The binder covers one face of a HicB-like antitoxin from Candidatus Diapherotrites. At its center, a strand carrying Ile26, Ser27 and Gln28 runs beside a helix bearing Ala42, Gly45 and Tyr46. The acidic Asp10, Glu11 and Asp12 lie to one side, and His53 and Glu56 to the other.

Target sequence: MNYSILVYKDEDNVFIAECVELQGCISQGYTKDEALLNIKDAIKGYLESLDKHPEEKTNLIFRQTIGLIPVTV

The binder is an antibody Fv with this starting sequence: VH: EVQLVQSGAEVKKPGDSLKISCKGSGYFSFKHAIGWVRQKPGKGLEWMGIIFIFDSETRYSPSSLGQVSISVDKSISTAYLQWSSLKASDTAMYYCARARALLGKNRGKSPLRYWGQGTLVTVSS VL: QSVLTQPPSVSAAPGQKVTISCSGSNSNIGSNYVSWYQQLPETAPKLLIYENNRRRSGIPDRFSGSKSGTSATLGITGLQTGDEADYYCGTYDDSLDGSVFGTGTKVTVL

Backbone model:
């Protein structure tokens, strides 16, 4: 399954990778590439945790990423 | 601004039960974990345990395992530290703190970024 | 109870530098990132340094961190009276499946 990954910096300039479809699934790194490498492991851990805690699986909200659209305000 | 507001000071006797709280100013999200840190009078910081908001999984230090219970009520963004039977040696300042809840191999390895003001618990006869 | 060893105290005159060592093992410092916390008198701790050497936003660059092997070091240059505090290293310990703090170091400005 393909997952959509948002990469950004937090308030301390840490690179964060966040899986959009899996609420709360994040990784981090010194670089963008490190954060992206770590997100694969984080996704696996997220799915393993859902198998261990089946009640949380029933609360999973499926998200489908359509696109990122810039808006000027 | 991230704020963790802890419940007020407690004066208790040995054998009493106690539940202290740690409320976030915003939502606890699945990206968060809440840790608890003890500081006995005149002593250093001692990590007690952590709860991951996503799945409510807990980890405890060896000295805290079986001695306290960590829990969370996600609906009111409040974490708890609870004793069924206090001892005089439980006299300490108790801090809660929030960490980023990394997953996979780095689960539990993020530092404690935001700290509550502390709850002083005094257990005396 | 702590598994990371720090000197109990260090002191220096204003403007001087101090270093604080933090000694651990392969299961903690050797395998995991080190953080440093400052606890001013009568206050909650705050995170200064994370990932061995990265400063939190707003922390002046006279605070620095490093790690080598199973040891870590916090450096404070340009020592000020406002730096008088207890300082703790912290890290994850793989063998405990949990975090540990150092024994703490009191910094005194003479």

Heavy-chain residues carry the prefix H:, light-chain residues L:, and target residues none. Numbering runs sequentially along each chain. All structures and binding effects here are computed rather than measured, so they may be mistaken.

## H:Gly104 to Ala

What happens when H:Gly104, in CDR-H3, becomes Ala? Predicted binding is weaker. The glycine only grazes Asp41, Ala42 and Gly45, and with alanine the complex has no reliable pose. Even a methyl group may crowd the helix, or the loop may need the backbone freedom of glycine.

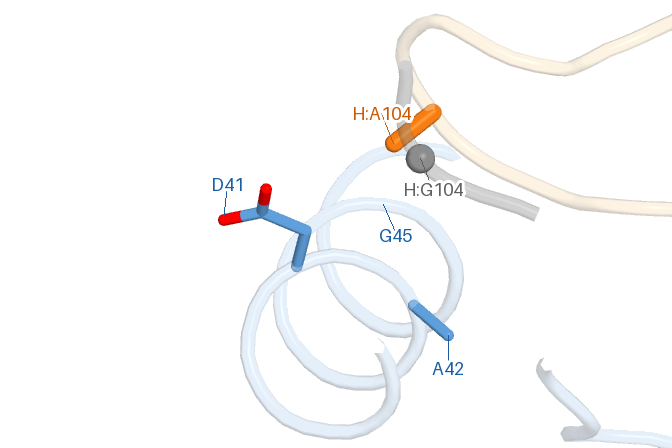
H:Gly104 to Ala near Asp41, Ala42 and Gly45, with the old side chain gray, the new one orange and target residues blue. Throughout, dashed lines are the polar contacts of just the one model drawn; the text follows the consensus of the predictions, so the two can differ.

## H:Ala101 to Tyr and L:Arg56 to Ile

How does the design fare with H:Ala101 to Tyr in CDR-H3 plus L:Arg56 to Ile in CDR-L2? Predicted affinity falls. Beforehand, the alanine lightly touches Gly24 and Ile26, and the arginine forms a salt bridge with Asp12. The variant cannot be placed with confidence. The ring may be too bulky, and isoleucine cannot pair with an acid, but the two effects cannot be separated.

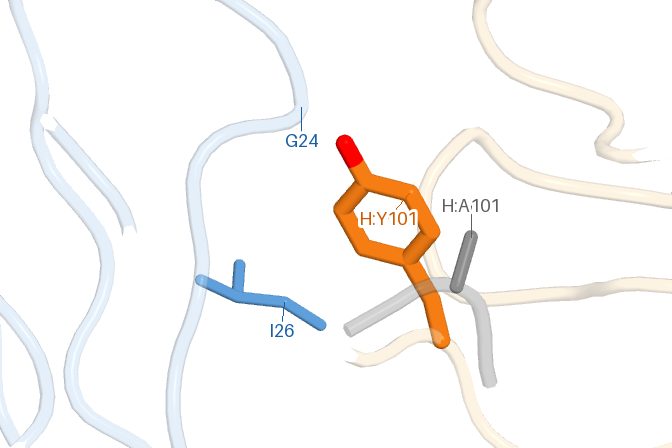
H:Ala101 to Tyr beside Gly24 and Ile26.

## H:Tyr114 to Thr

What does mutating H:Tyr114 to Thr in CDR-H3 do? Computed binding stays about level. Tyrosine hydrogen-bonds to Glu11, while the shorter threonine makes no lasting target contact, suggesting that this bond adds little. The starting design remains the best so far.

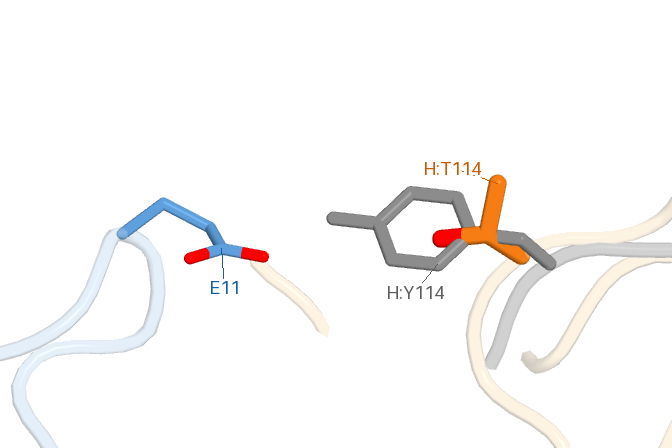
H:Tyr114 to Thr near Glu11.

## H:Leu102 to Val

What follows from changing H:Leu102 to Val in CDR-H3? The modelled interaction gets stronger. Both side chains rest against Ile26, Ser27 and Gln28, but neighboring H:Leu103 now gains a backbone-to-backbone hydrogen bond with Ile26, while L:Glu51 loses a backbone hydrogen bond to Tyr30. Valine favors an extended backbone and may help the loop pair with the target strand. The mutation is carried forward.

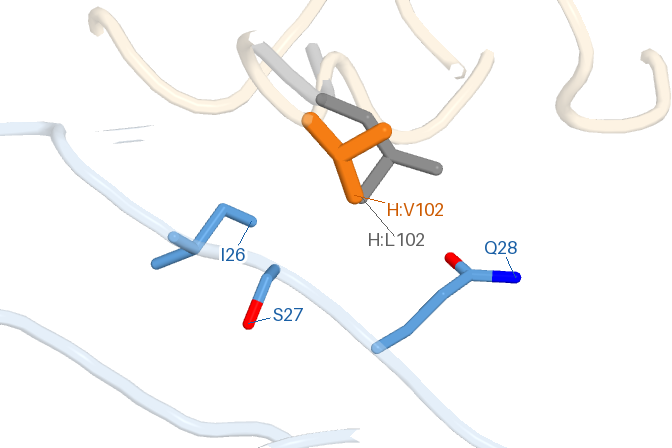
H:Leu102 to Val alongside Ile26, Ser27 and Gln28.

## H:Phe54 to Ile

How does H:Phe54 to Ile, in CDR-H2, compare with the best design so far? It is predicted to be harmful. The phenyl ring spans Tyr46, Ser49 and Leu50, whereas isoleucine reaches only Tyr46. Being hydrophobic is apparently not enough here, and the patch seems to suit a broad, flat side chain.

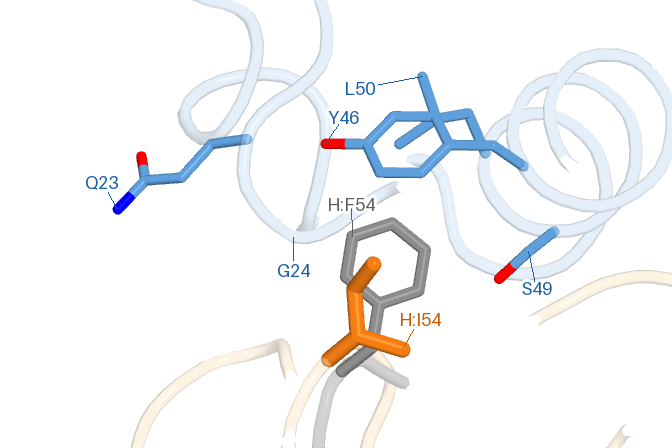
H:Phe54 to Ile near Tyr46, Ser49 and Leu50.

## H:Arg100 to His

What is the effect of H:Arg100 to His in CDR-H3? Computed binding goes down. Arginine forms a salt bridge with Asp10, lies against Ile16 and Ile26, and hydrogen-bonds to Gln28. Histidine makes only a hydrogen bond to Asp10. Elsewhere, L:Arg56 gains packing on Asp12, but L:Arg54 and L:Ser57 lose hydrogen bonds to Asn13 and Asp12. The rigid ring may fit poorly where a flexible chain lay.

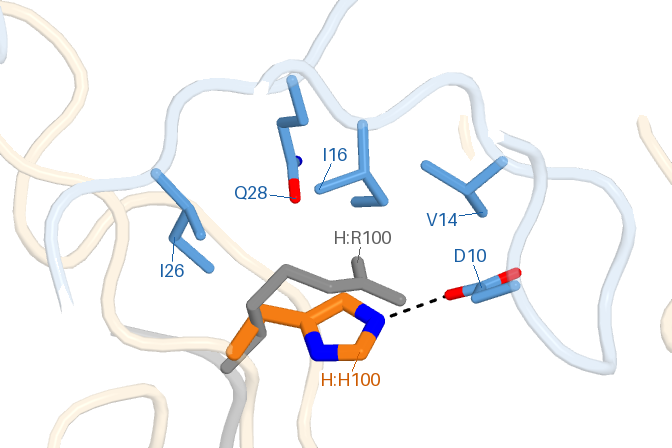
H:Arg100 to His among Asp10, Ile16, Ile26 and Gln28.

## H:Leu103 to Asp

What if H:Leu103, in CDR-H3, becomes Asp? Predicted affinity falls sharply. Leucine nestles against Ala42 and Tyr46 while its backbone bonds to Ile26, and the aspartate variant finds no dependable binding pose. Burying a carboxylate in this largely nonpolar site would cost it its surrounding water with little in return.

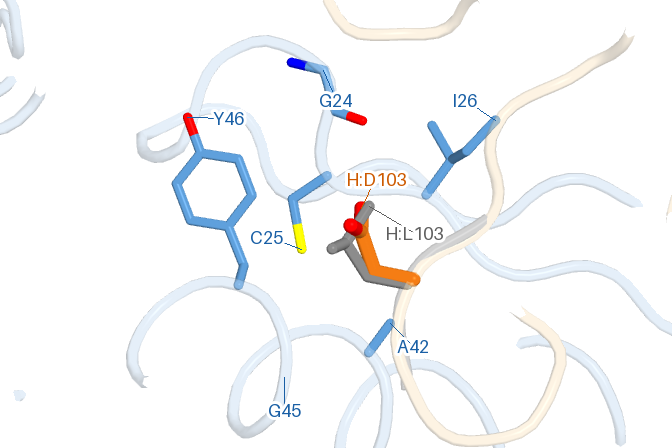
H:Leu103 to Asp near Ile26, Ala42 and Tyr46.

## H:Phe54 to Arg and L:Tyr33 to Phe

What comes of combining H:Phe54 to Arg with L:Tyr33 to Phe in CDR-L1? The modelled interaction gets weaker. Arginine keeps the packing on Tyr46, hydrogen-bonds to Ser49 and pairs with Glu56, but gives up Leu50. Meanwhile H:Asp55 loses Ser49 and His53, and H:Lys74 loses its salt bridge to Glu56, so the new bonds may merely replace old ones. At L:33, faint contact with Tyr30 and Glu34 disappears. Losing the H:54 ring is a plausible cause, though this variant does not isolate it.

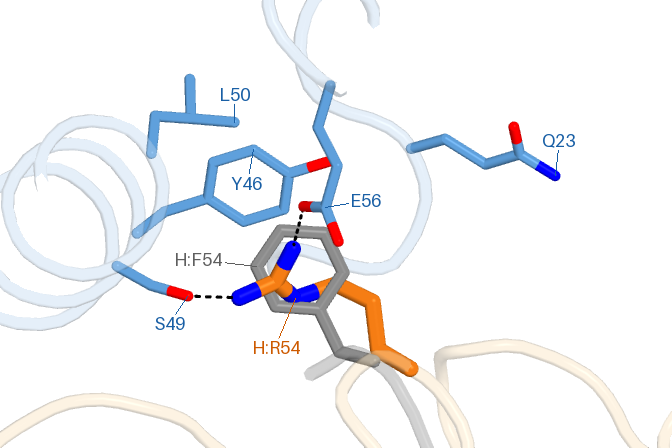
H:Phe54 to Arg near Tyr46, Ser49, Leu50 and Glu56.

## H:Leu103 to Trp

How does the design respond to H:Leu103 to Trp? Predicted binding is stronger. Tryptophan retains leucine's contacts with Ala42 and Tyr46 and the backbone bond to Ile26. It adds packing on Cys25, Gly45 and Ser49 and a hydrogen bond to the backbone of Gly24, although H:Lys105 stops packing on Asp41. The indole seems to fill the space between strand and helix more completely while offering a hydrogen-bond donor. This becomes the best design so far.

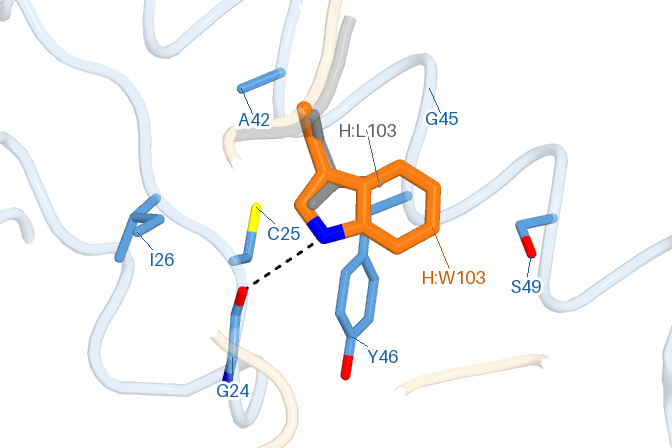
H:Leu103 to Trp among Gly24, Cys25, Ile26, Ala42, Gly45, Tyr46 and Ser49.

## H:Ala101 to Pro

What does H:Ala101 to Pro bring? Predicted affinity falls. Either residue just brushes Ile26, but with proline H:Lys31 no longer packs on that residue. Proline may constrain the loop awkwardly, though such a small contact change leaves the cause uncertain.

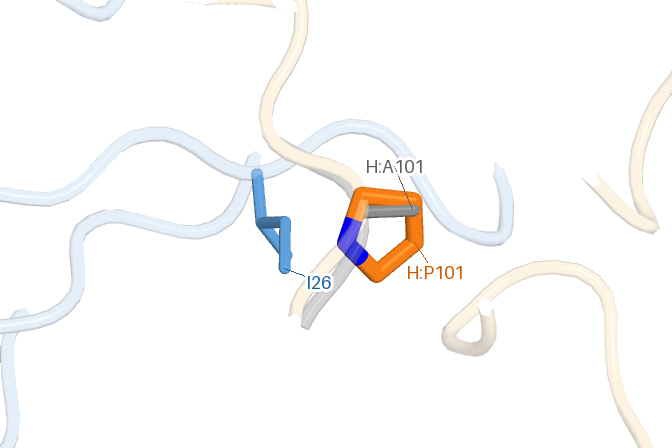
H:Ala101 to Pro next to Ile26.

## H:Asp55 to Ala

What happens when H:Asp55, in CDR-H2, is replaced by Ala? Computed binding goes up. Aspartate hydrogen-bonds to Ser49 and leans on His53. Alanine drops the Ser49 bond, keeps His53, and gains packing and a backbone hydrogen bond with Glu56. Removing a negative charge near that glutamate probably eases repulsion. Farther off, L:Glu51 gains a bond to Gln28, while L:Glu51 and L:Asn53 lose contact with Tyr30 and H:Phe30 leaves Leu60. The alanine is kept.

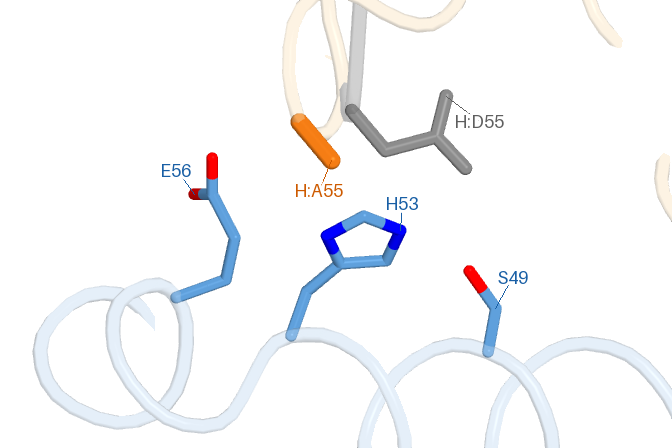
H:Asp55 to Ala near Ser49, His53 and Glu56.

## H:Arg100 to Gln

How does H:Arg100 to Gln turn out? Predicted binding is essentially unchanged. Glutamine gives up arginine's salt bridge, packing and hydrogen bond, only skimming Asp10, Ile16 and Ile26. However, H:Arg113 gains salt bridges with Asp10 and Glu11, and L:Arg56 packs on Asp12. This may compensate in a way not seen with histidine, which was tried in an earlier design. Arginine stays.

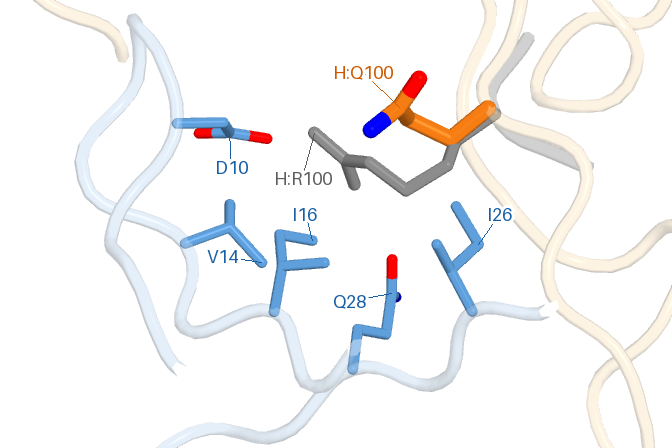
H:Arg100 to Gln near Asp10, Ile16, Ile26 and Gln28.

## L:Tyr33 to Lys

What results from mutating L:Tyr33 to Lys? Predicted affinity hardly moves. Tyrosine makes glancing contact with Glu34, and lysine does the same with Tyr30 without forming a salt bridge. L:Glu51 gains packing and a hydrogen bond with Tyr30, to no clear benefit. The mutation is not adopted.

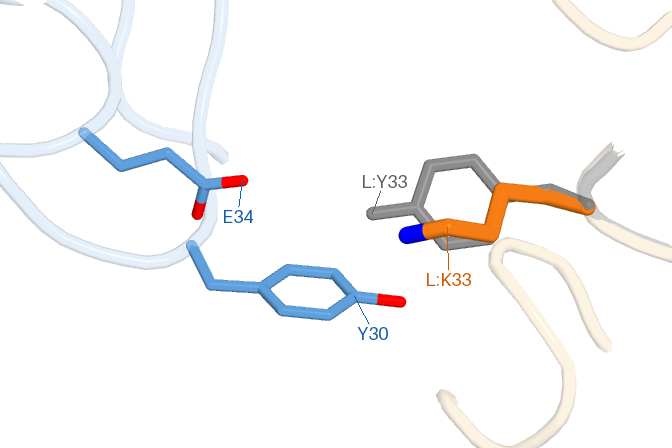
L:Tyr33 to Lys near Tyr30 and Glu34.

## L:Tyr33 to Ile

And what about L:Tyr33 to Ile? This is predicted to be harmless, but no improvement. The faint touch on Glu34 is lost, and L:Glu51 again picks up Tyr30. With a charged and a nonpolar replacement both tolerated, this position seems to contribute little in this design. Tyrosine is retained.

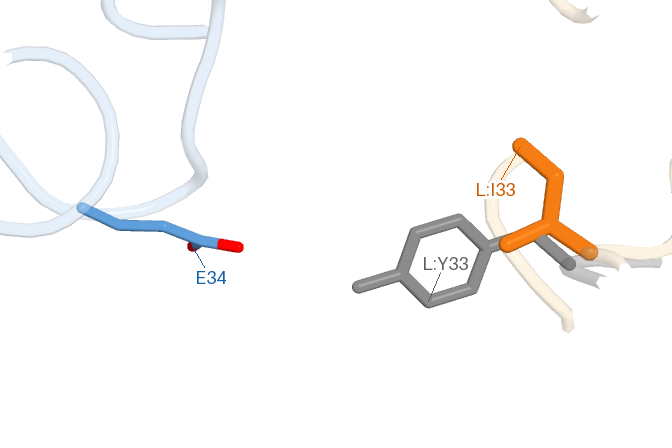
L:Tyr33 to Ile near Glu34.

## H:Phe30 to Lys and L:Glu51 to Gly

How do H:Phe30 to Lys in CDR-H1 and L:Glu51 to Gly in CDR-L2 fare together? The pair is predicted to be helpful. H:30 trades packing on Gln23 for a salt bridge with Glu56. L:51 gives up its hydrogen bond to Gln28 and only grazes Tyr30, on which L:Tyr33 and L:Tyr50 now pack. Both mutations make the binder more positive, which should suit this acidic surface, but neither can be credited alone. Both are carried forward.

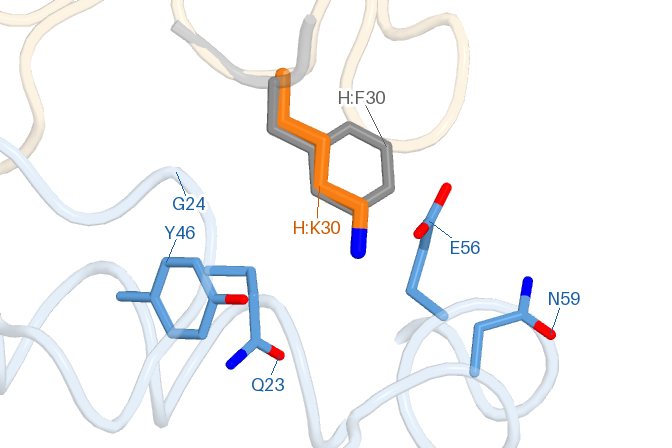
H:Phe30 to Lys near Gln23 and Glu56.

## H:Gly104 to Val

What is the outcome of H:Gly104 to Val? The modelled interaction gets much weaker. Glycine lightly touches Asp41 and Ala42, while valine holds no stable contact. H:Trp103 gains a backbone bond with Ala42, but H:Lys105 loses its backbone hydrogen bond to Asp41. As with alanine, a side chain here seems to disturb how the loop sits against the helix.

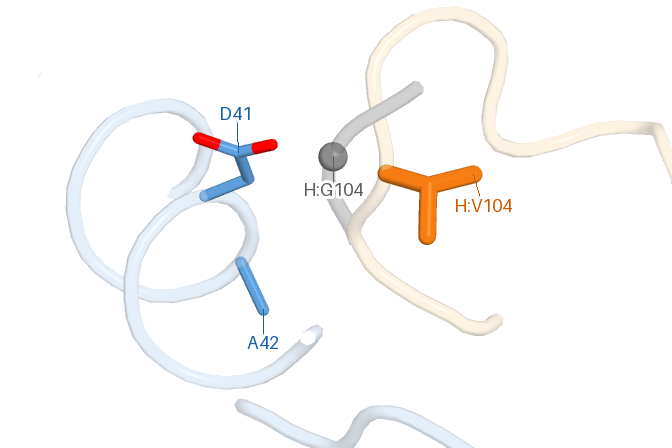
H:Gly104 to Val beside Asp41 and Ala42.

## L:Gly51 to Pro

What does changing L:Gly51 to Pro do? Computed binding is about the same. Proline packs against Tyr30, which glycine scarcely reaches, and L:Arg54 and L:Ser57 gain hydrogen bonds to the backbones of Asn13 and Glu11. In exchange, L:Tyr33 loses Tyr30 and Glu34, and L:Tyr50 loses its bond to the Asp12 backbone. These changes appear to cancel, and glycine stays.

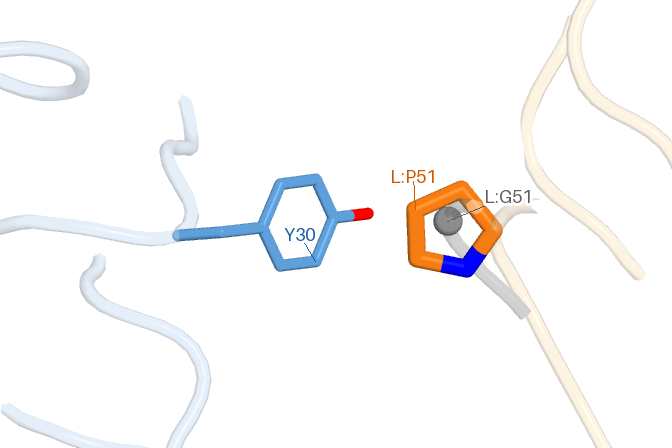
L:Gly51 to Pro next to Tyr30.

## The resulting design

The best design overall carries H:Phe30 to Lys, H:Asp55 to Ala, H:Leu102 to Val, H:Leu103 to Trp and L:Glu51 to Gly. Its predicted binding is far stronger than that of the starting design, and its interface is modelled with confidence.

Final sequence: VH: EVQLVQSGAEVKKPGDSLKISCKGSGYFSKKHAIGWVRQKPGKGLEWMGIIFIFASETRYSPSSLGQVSISVDKSISTAYLQWSSLKASDTAMYYCARARAVWGKNRGKSPLRYWGQGTLVTVSS VL: QSVLTQPPSVSAAPGQKVTISCSGSNSNIGSNYVSWYQQLPETAPKLLIYGNNRRRSGIPDRFSGSKSGTSATLGITGLQTGDEADYYCGTYDDSLDGSVFGTGTKVTVL

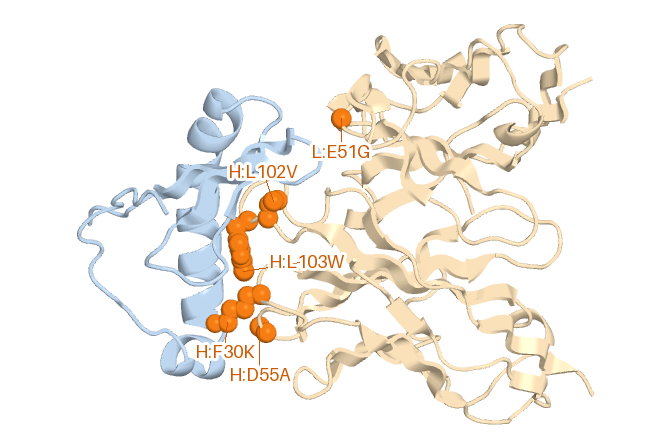
The whole final complex, with the target pale blue, the binder pale orange and the side chains that differ from the start as orange spheres.

## What this target wants

The predictions favor an interface centered on CDR-H3: valine at H:102 along the Ile26 strand, tryptophan at H:103 between strand and helix, and glycine at H:104. Alanine remains the preferred choice at H:101. In CDR-H2, they favor an aromatic ring at H:54 over Tyr46, Ser49 and Leu50, and a small, uncharged residue at H:55.

Around this core, the favored design meets acids with bases. H:Lys30 and H:Lys74 pair with Glu56, H:Lys31 with Glu18, and H:Arg100, H:Arg113 and L:Arg56 with the Asp10 to Asp12 stretch, though none is shown to be individually essential. H:114, L:33 and L:51 tolerate some variation, and H:100 accepts glutamine.

Above all, the predictions argue against an acid at H:103 and a side chain at H:104. They also disfavor losing the ring at H:54, histidine at H:100, proline at H:101 and a negative charge beside Glu56.